Biochemist: What is the target, and where does the binder sit?

Structural biologist: It is AlkB, a bacterial alpha-ketoglutarate-dependent dioxygenase. The site spans a helical face, a neighbouring loop and the N-terminus. All structures here, and all verdicts on whether binding rises, falls or holds, are computed rather than measured.

Biochemist: The target sequence is: MSRVRRLHLSDGAWVDHRSHWLSGHQVLFRQLADGLDWRQASRRMYDRVVDVPRLIARVPDDDRAPPVIAAMATVLSHHYGRPLFQVSANWYRDGRDSVAPHGDRVPHRADTLIAIVSLGHPRRLILRPVRRRVSTAPTSHAFDLGLGDLLVMGGTCQETWEHGVPKAAAAGPRISVIFRQGLPD

The starting minibinder, our first template, has 88 residues: EDEDEDEDEDEFEERLDRLLDEAEEKDEGGDDDDDSETYFRLRFERKNDDNIFYLEDDSDLPREEAKALMRDLGKTGNFKVYVVRARR

Step one mutates the binder's G to M at position 77, in its second helix, where glycine makes no lasting contact. Is it true that this impairs recognition?

Structural biologist: True, recognition is predicted to suffer. Methionine reaches the target's A71, but binder F44 loses that residue and binder E56 loses its backbone pairing with target W21. The added bulk may unsettle its neighbours. The template stays.

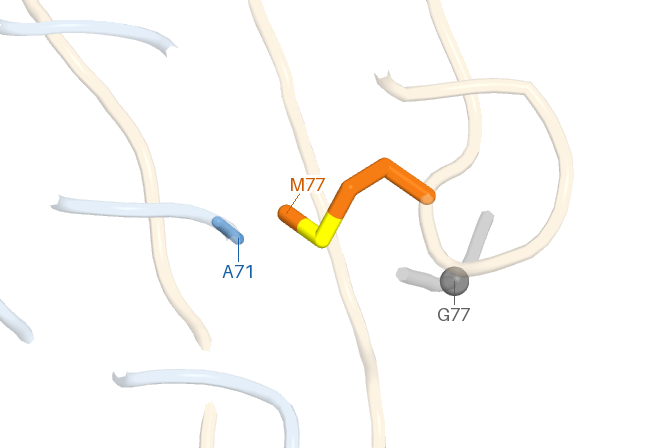
G to M at position 77 beside target A71, with the old side chain gray, the new one orange and target residues blue. Throughout, dashed lines are the polar contacts of just the one model drawn; the description keeps to bonds found in a majority of the models.

Biochemist: Suppose we introduce R to N at position 46, E to D at 56, D to L at 60 and G in place of D at 72. The old residues respectively rest on target P67, pair with W21's backbone, graze S2 and hydrogen-bond to H78. What happens?

Structural biologist: Predicted binding decreases. Binder D56 keeps the pairing, but N46 only brushes target P67, L60 finds no partner and G72 cannot bond to H78. Those losses may outweigh any gain, though no single mutation can be blamed.

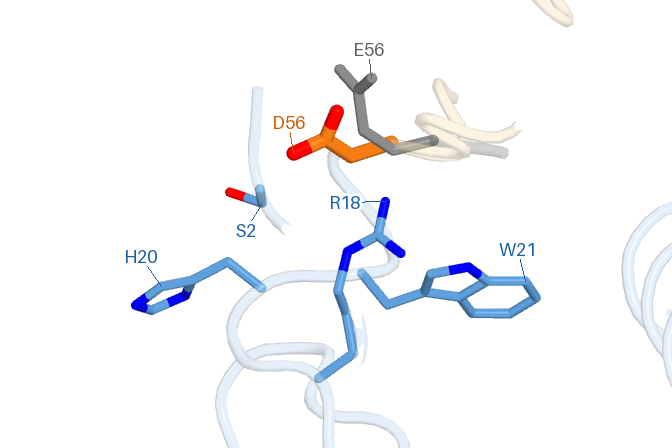
E to D at position 56, with target S2, R18, H20 and W21.

Biochemist: Next come L to I at position 55, D to A at 57, S to D at 59 and G to M at 77. The leucine, on the second strand, touches target W21, M72 and V75; the aspartate touches V75; the serine bonds to M1 and H79; the glycine is free. What is expected?

Structural biologist: Binding is predicted to improve, and this becomes the template. Binder I55 adds the target's V68 and A71 to leucine's contacts, D59 bonds to and leans on H79, and A57 and M77 hardly touch anything. Broader hydrophobic coverage may help, but the credit is shared.

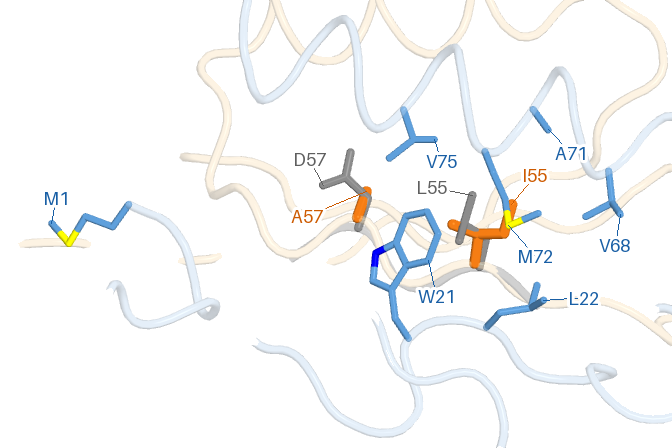
L to I at position 55 and D to A at 57, with target W21, V68, A71, M72 and V75.

Biochemist: Do R to N at position 41 and F to L at 53 reduce binding? The arginine lies against the target's like-charged R3, and the phenylalanine covers G24, V27, L28 and V68.

Structural biologist: Yes, sharply, in the prediction. Binder N41 loses contact, and L53 retains only the target's G24 and V68. Leucine is plausibly too small to replace the ring, although the change at 41 may contribute.

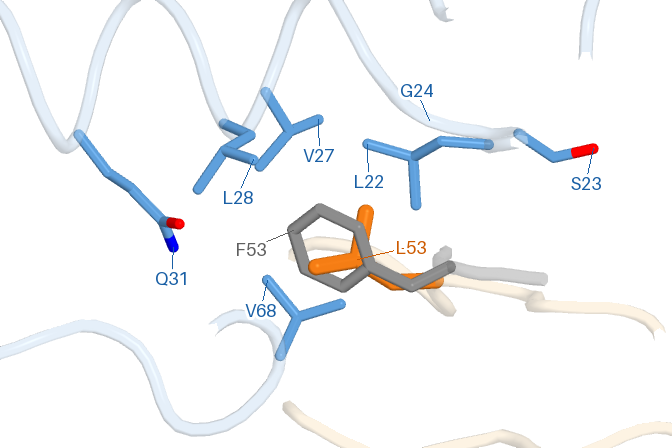
F to L at position 53, with target G24, V27, L28 and V68.

Biochemist: Take Y to S at position 54 with I to L at 55. The tyrosine rests on target S23 and pairs with its backbone, while the isoleucine fills the patch between W21 and V75. Would recognition be impaired?

Structural biologist: No, predicted recognition stays about steady, and we keep the template. Binder S54 preserves the backbone bond, which needs no large side chain. L55 gives up target V68 and A71 but holds W21, M72 and V75, apparently enough.

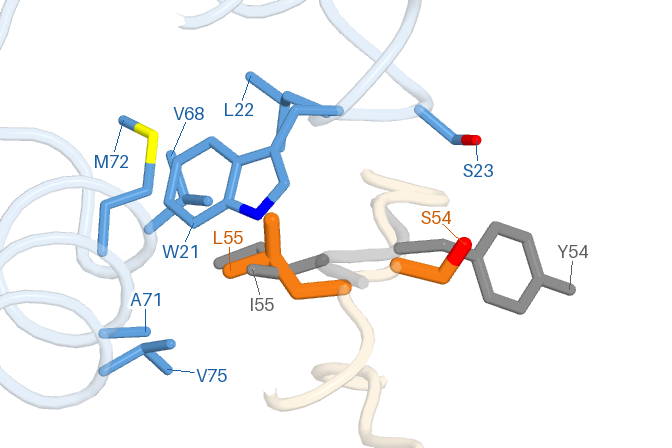
I to L at position 55 and Y to S at 54, with target W21, S23, M72 and V75.

Biochemist: What happens with R to H at position 41 and L to H at 69? The arginine adjoins target R3, and the leucine, in the second helix, lies against V75 and H78.

Structural biologist: Modelled binding decreases. Binder H41 just grazes target M1, while H69 hydrogen-bonds to H78 but leaves V75. Binder D59 also loses target H79. A polar bond may be poor compensation for hydrophobic contact, though neither mutation is isolated.

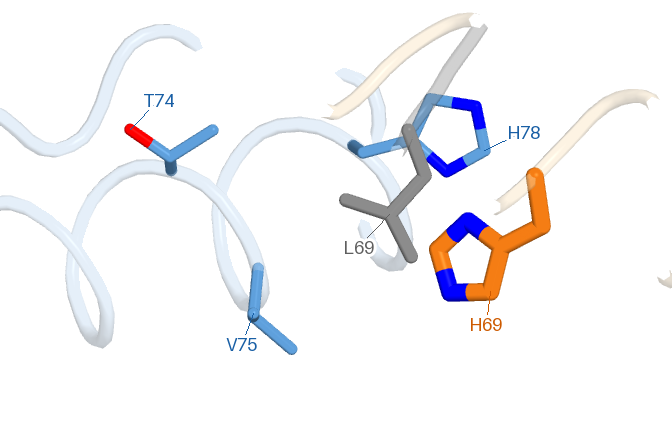
L to H at position 69, with target T74, V75 and H78.

Biochemist: What is expected from R to D at position 41 and I to K at 55? Again the arginine is beside target R3, and the isoleucine touches W21, V68, A71, M72 and V75.

Structural biologist: Predicted binding is much diminished. The binder shifts, its K55 ends up at target S23, and D41 forms no salt bridge with R3. The hydrophobic patch likely rejects a charge. Still, every step replacing binder R41 has fared worse, always alongside another mutation, so its role is unresolved.

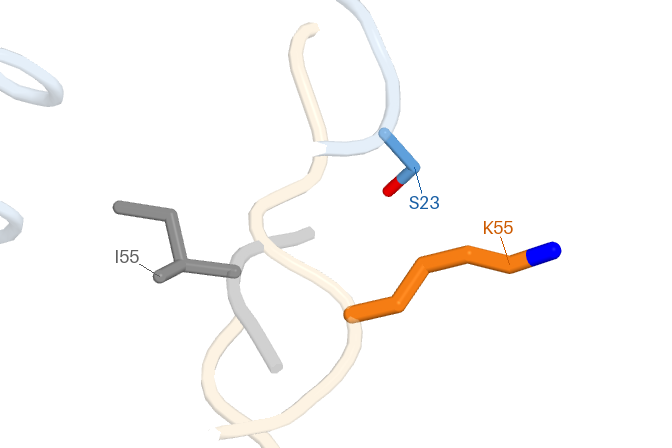
I to K at position 55 near target S23, with the old binder laid onto the new pose.

Biochemist: Does D to Q at position 58 reduce binding? This loop aspartate touches target R3 and V4 and forms a salt bridge with R18.

Structural biologist: No, predicted binding increases, giving a new template. Glutamine hydrogen-bonds to the target's R18, pairs with R3's backbone and reaches W21 and H79 as well as V4. Binder E56 now forms salt bridges with target R3 and R18. The longer, neutral side chain seems to fill the space better while its neighbour supplies the charge.

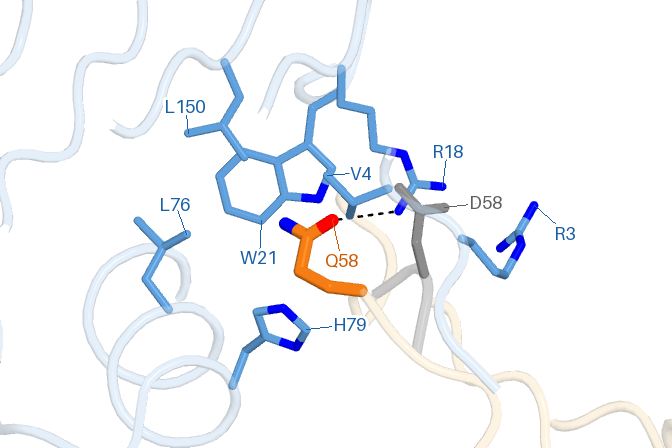
D to Q at position 58, with target R3, V4, R18, W21 and H79.

Biochemist: Consider E to T at position 56 and L to R at 73. The glutamate bridges those arginines and bonds to W21; the helical leucine contacts target A71 and T74. True that recognition would be impaired?

Structural biologist: True, and severely, by prediction. The binder cannot be placed reliably, so there are no new contacts to trust. Removing the acid and putting a charge against the target's helix could each be responsible.

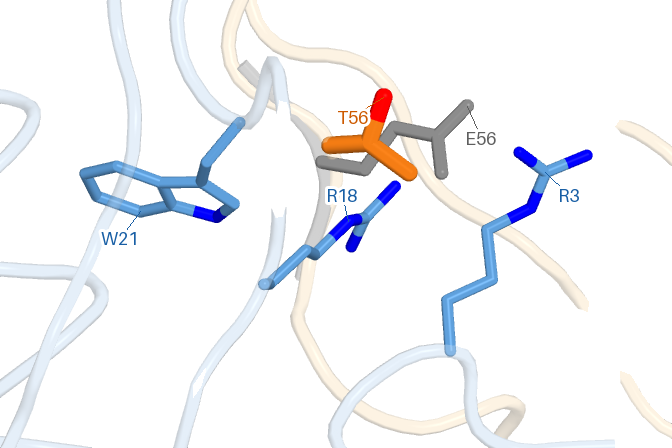
E to T at position 56, with target R3, R18 and W21.

Biochemist: And if we introduce only E to Y at position 56, starting from the same contacts?

Structural biologist: Predicted binding decreases. Tyrosine keeps the backbone bond to target W21 and touches M1, but the salt bridges disappear. This isolated mutation suggests that negative charge matters beside the target's arginines.

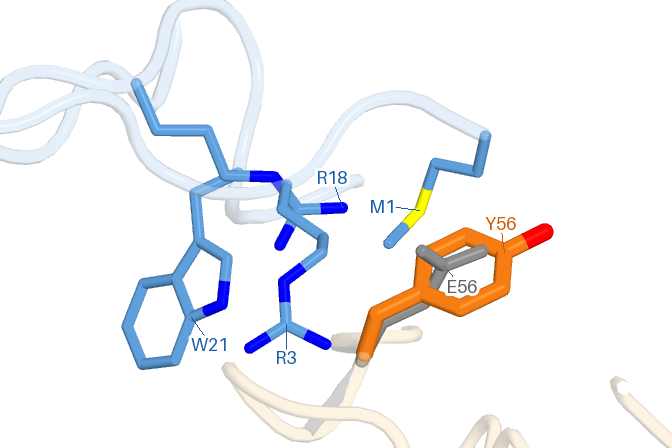
E to Y at position 56, with target M1, R3, R18 and W21.

Biochemist: What is expected from N to S at position 48 and Y to I at 54? The asparagine, on the first strand, has no regular partner; the tyrosine contacts and hydrogen-bonds to target S23.

Structural biologist: Modelled binding improves, and both mutations enter the template. Binder S48 skims target Q31, and I54 keeps the backbone pairing and contact with S23. Binder M77 now settles against target A70 and T74. Isoleucine favors strands and may steady this one, but the local contacts explain little, and neither mutation is isolated.

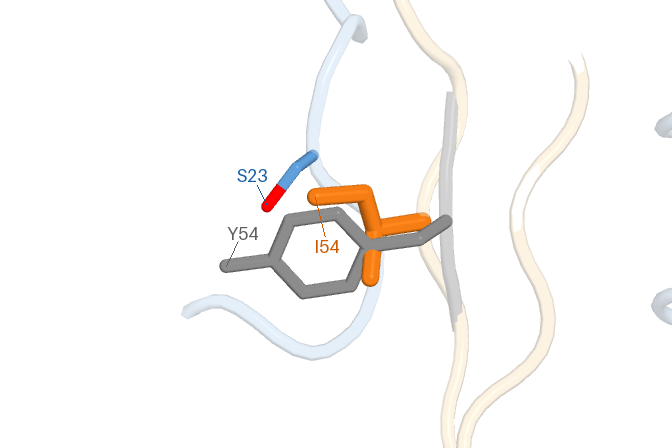
Y to I at position 54, with target S23.

Biochemist: Do S to Y at position 48 and R to I at 71 reduce binding? The serine only skims target Q31, and the arginine has no lasting target contact.

Structural biologist: Yes, the prediction is weaker binding. Yet binder Y48 lies against target V27 and Q31 and hydrogen-bonds to the latter, while I71 stays off the interface. The contacts do not explain the drop.

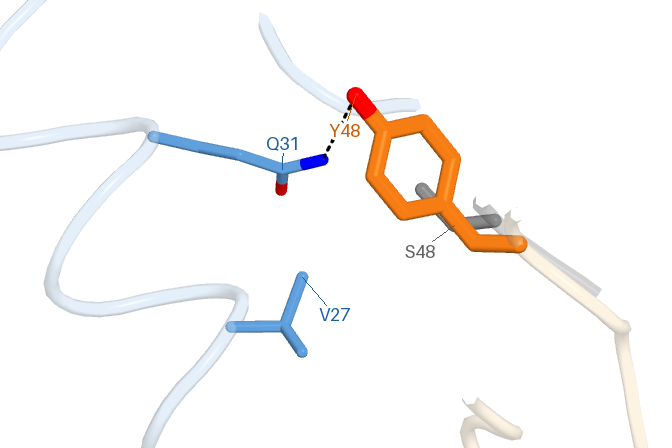
S to Y at position 48, with target V27 and Q31.

Biochemist: Is it true that L to M at position 73 impairs recognition? The leucine now meets target A71, T74 and V75.

Structural biologist: Not true; predicted recognition is about the same, and the template stands. Methionine covers the same residues, although its neighbours lose target T74. A hydrophobic side chain of similar size seems sufficient.

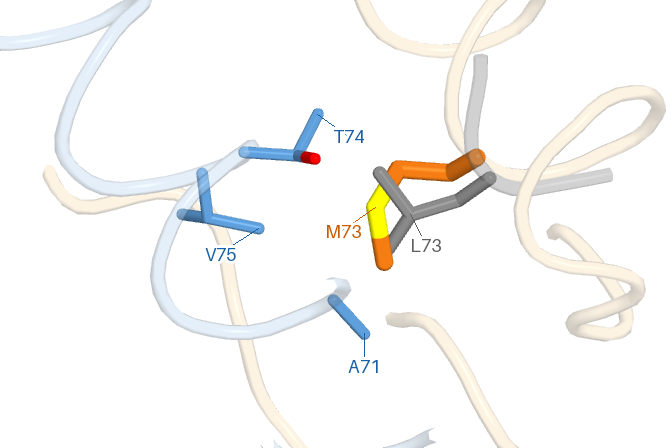
L to M at position 73, with target A71, T74 and V75.

Biochemist: Suppose we introduce E to P at position 3 and Q to D at 58. The glutamate is off the interface; the glutamine touches target V4, W21 and H79 and bonds to R18. What happens?

Structural biologist: Computed binding decreases. Binder P3 makes no lasting contact, and D58 regains the salt bridge with target R18 but falls short of W21 and H79. That fits the earlier preference for glutamine, though proline could contribute.

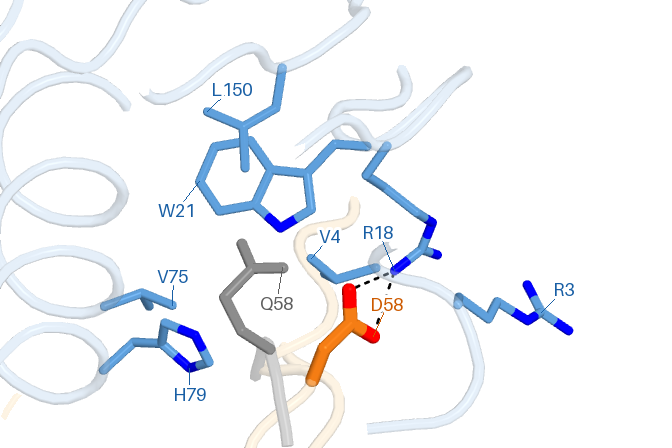
Q to D at position 58, with target V4, R18, W21 and H79.

Biochemist: What is expected from S to Y at position 48 with R to Y at 87? The serine grazes target Q31, and the arginine, in the binder's tail, has no target partner.

Structural biologist: Binding is predicted to be much diminished. Binder Y48 again engages target V27 and Q31, and Y87 stays clear. Meanwhile binder I55 loses target L22, and Q58 loses W21. Both designs with Y48 fare worse, so it may displace the binder subtly, but each carries a second mutation.

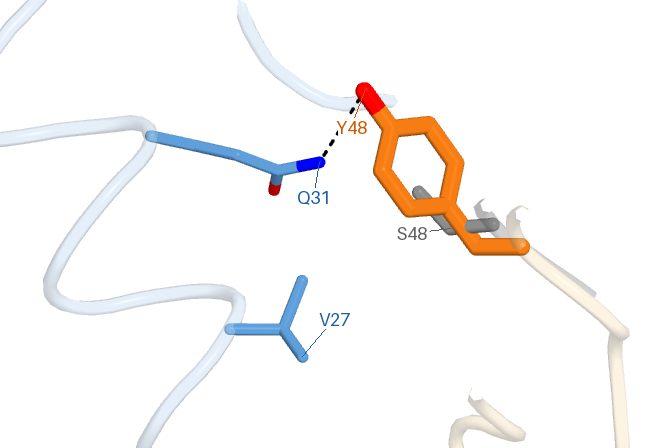
S to Y at position 48, shown with target V27 and Q31.

Biochemist: Which design is best overall?

Structural biologist: The template from step eleven, carrying S48, I54, I55, A57, Q58, D59 and M77. It is predicted to bind far better than the start, with a confidently modelled interface.

Its sequence is: EDEDEDEDEDEFEERLDRLLDEAEEKDEGGDDDDDSETYFRLRFERKSDDNIFIIEAQDDLPREEAKALMRDLGKTMNFKVYVVRARR

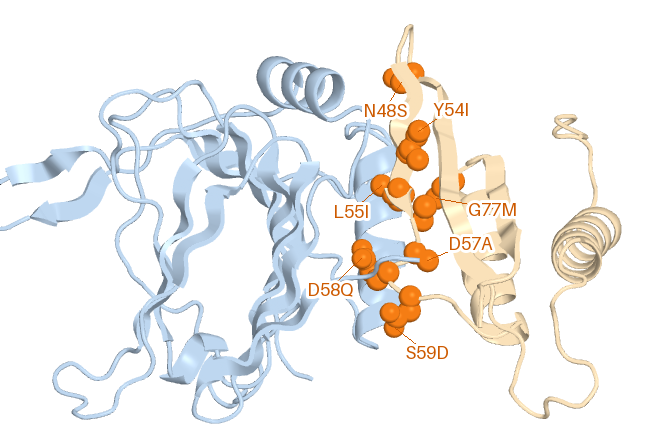
The final complex, with the target pale blue, the binder pale orange and side chains that differ from the start as orange spheres.

Biochemist: So what does this target want from a binder?

Structural biologist: The predictions favor a strand whose backbone bonds to target S23 and W21, with phenylalanine at binder position 53 over target L28 and V68, and isoleucine or leucine at 55 against W21 and M72. Near the target's R18, they favor glutamate at binder position 56 and glutamine at 58. Along the target's helix from A70 to H78, they favor leucine at binder position 69, leucine or methionine at 73, and aspartate at 72 to bond with H78. Methionine at 77 appears in the best design but is unfavorable alone.

They argue against losing the acid at binder position 56 and, less cleanly because mutations came together, against positive charge at 55 or 73, a smaller residue at 53, tyrosine at 48 and replacing R41. Extra contacts alone do not ensure better predicted binding.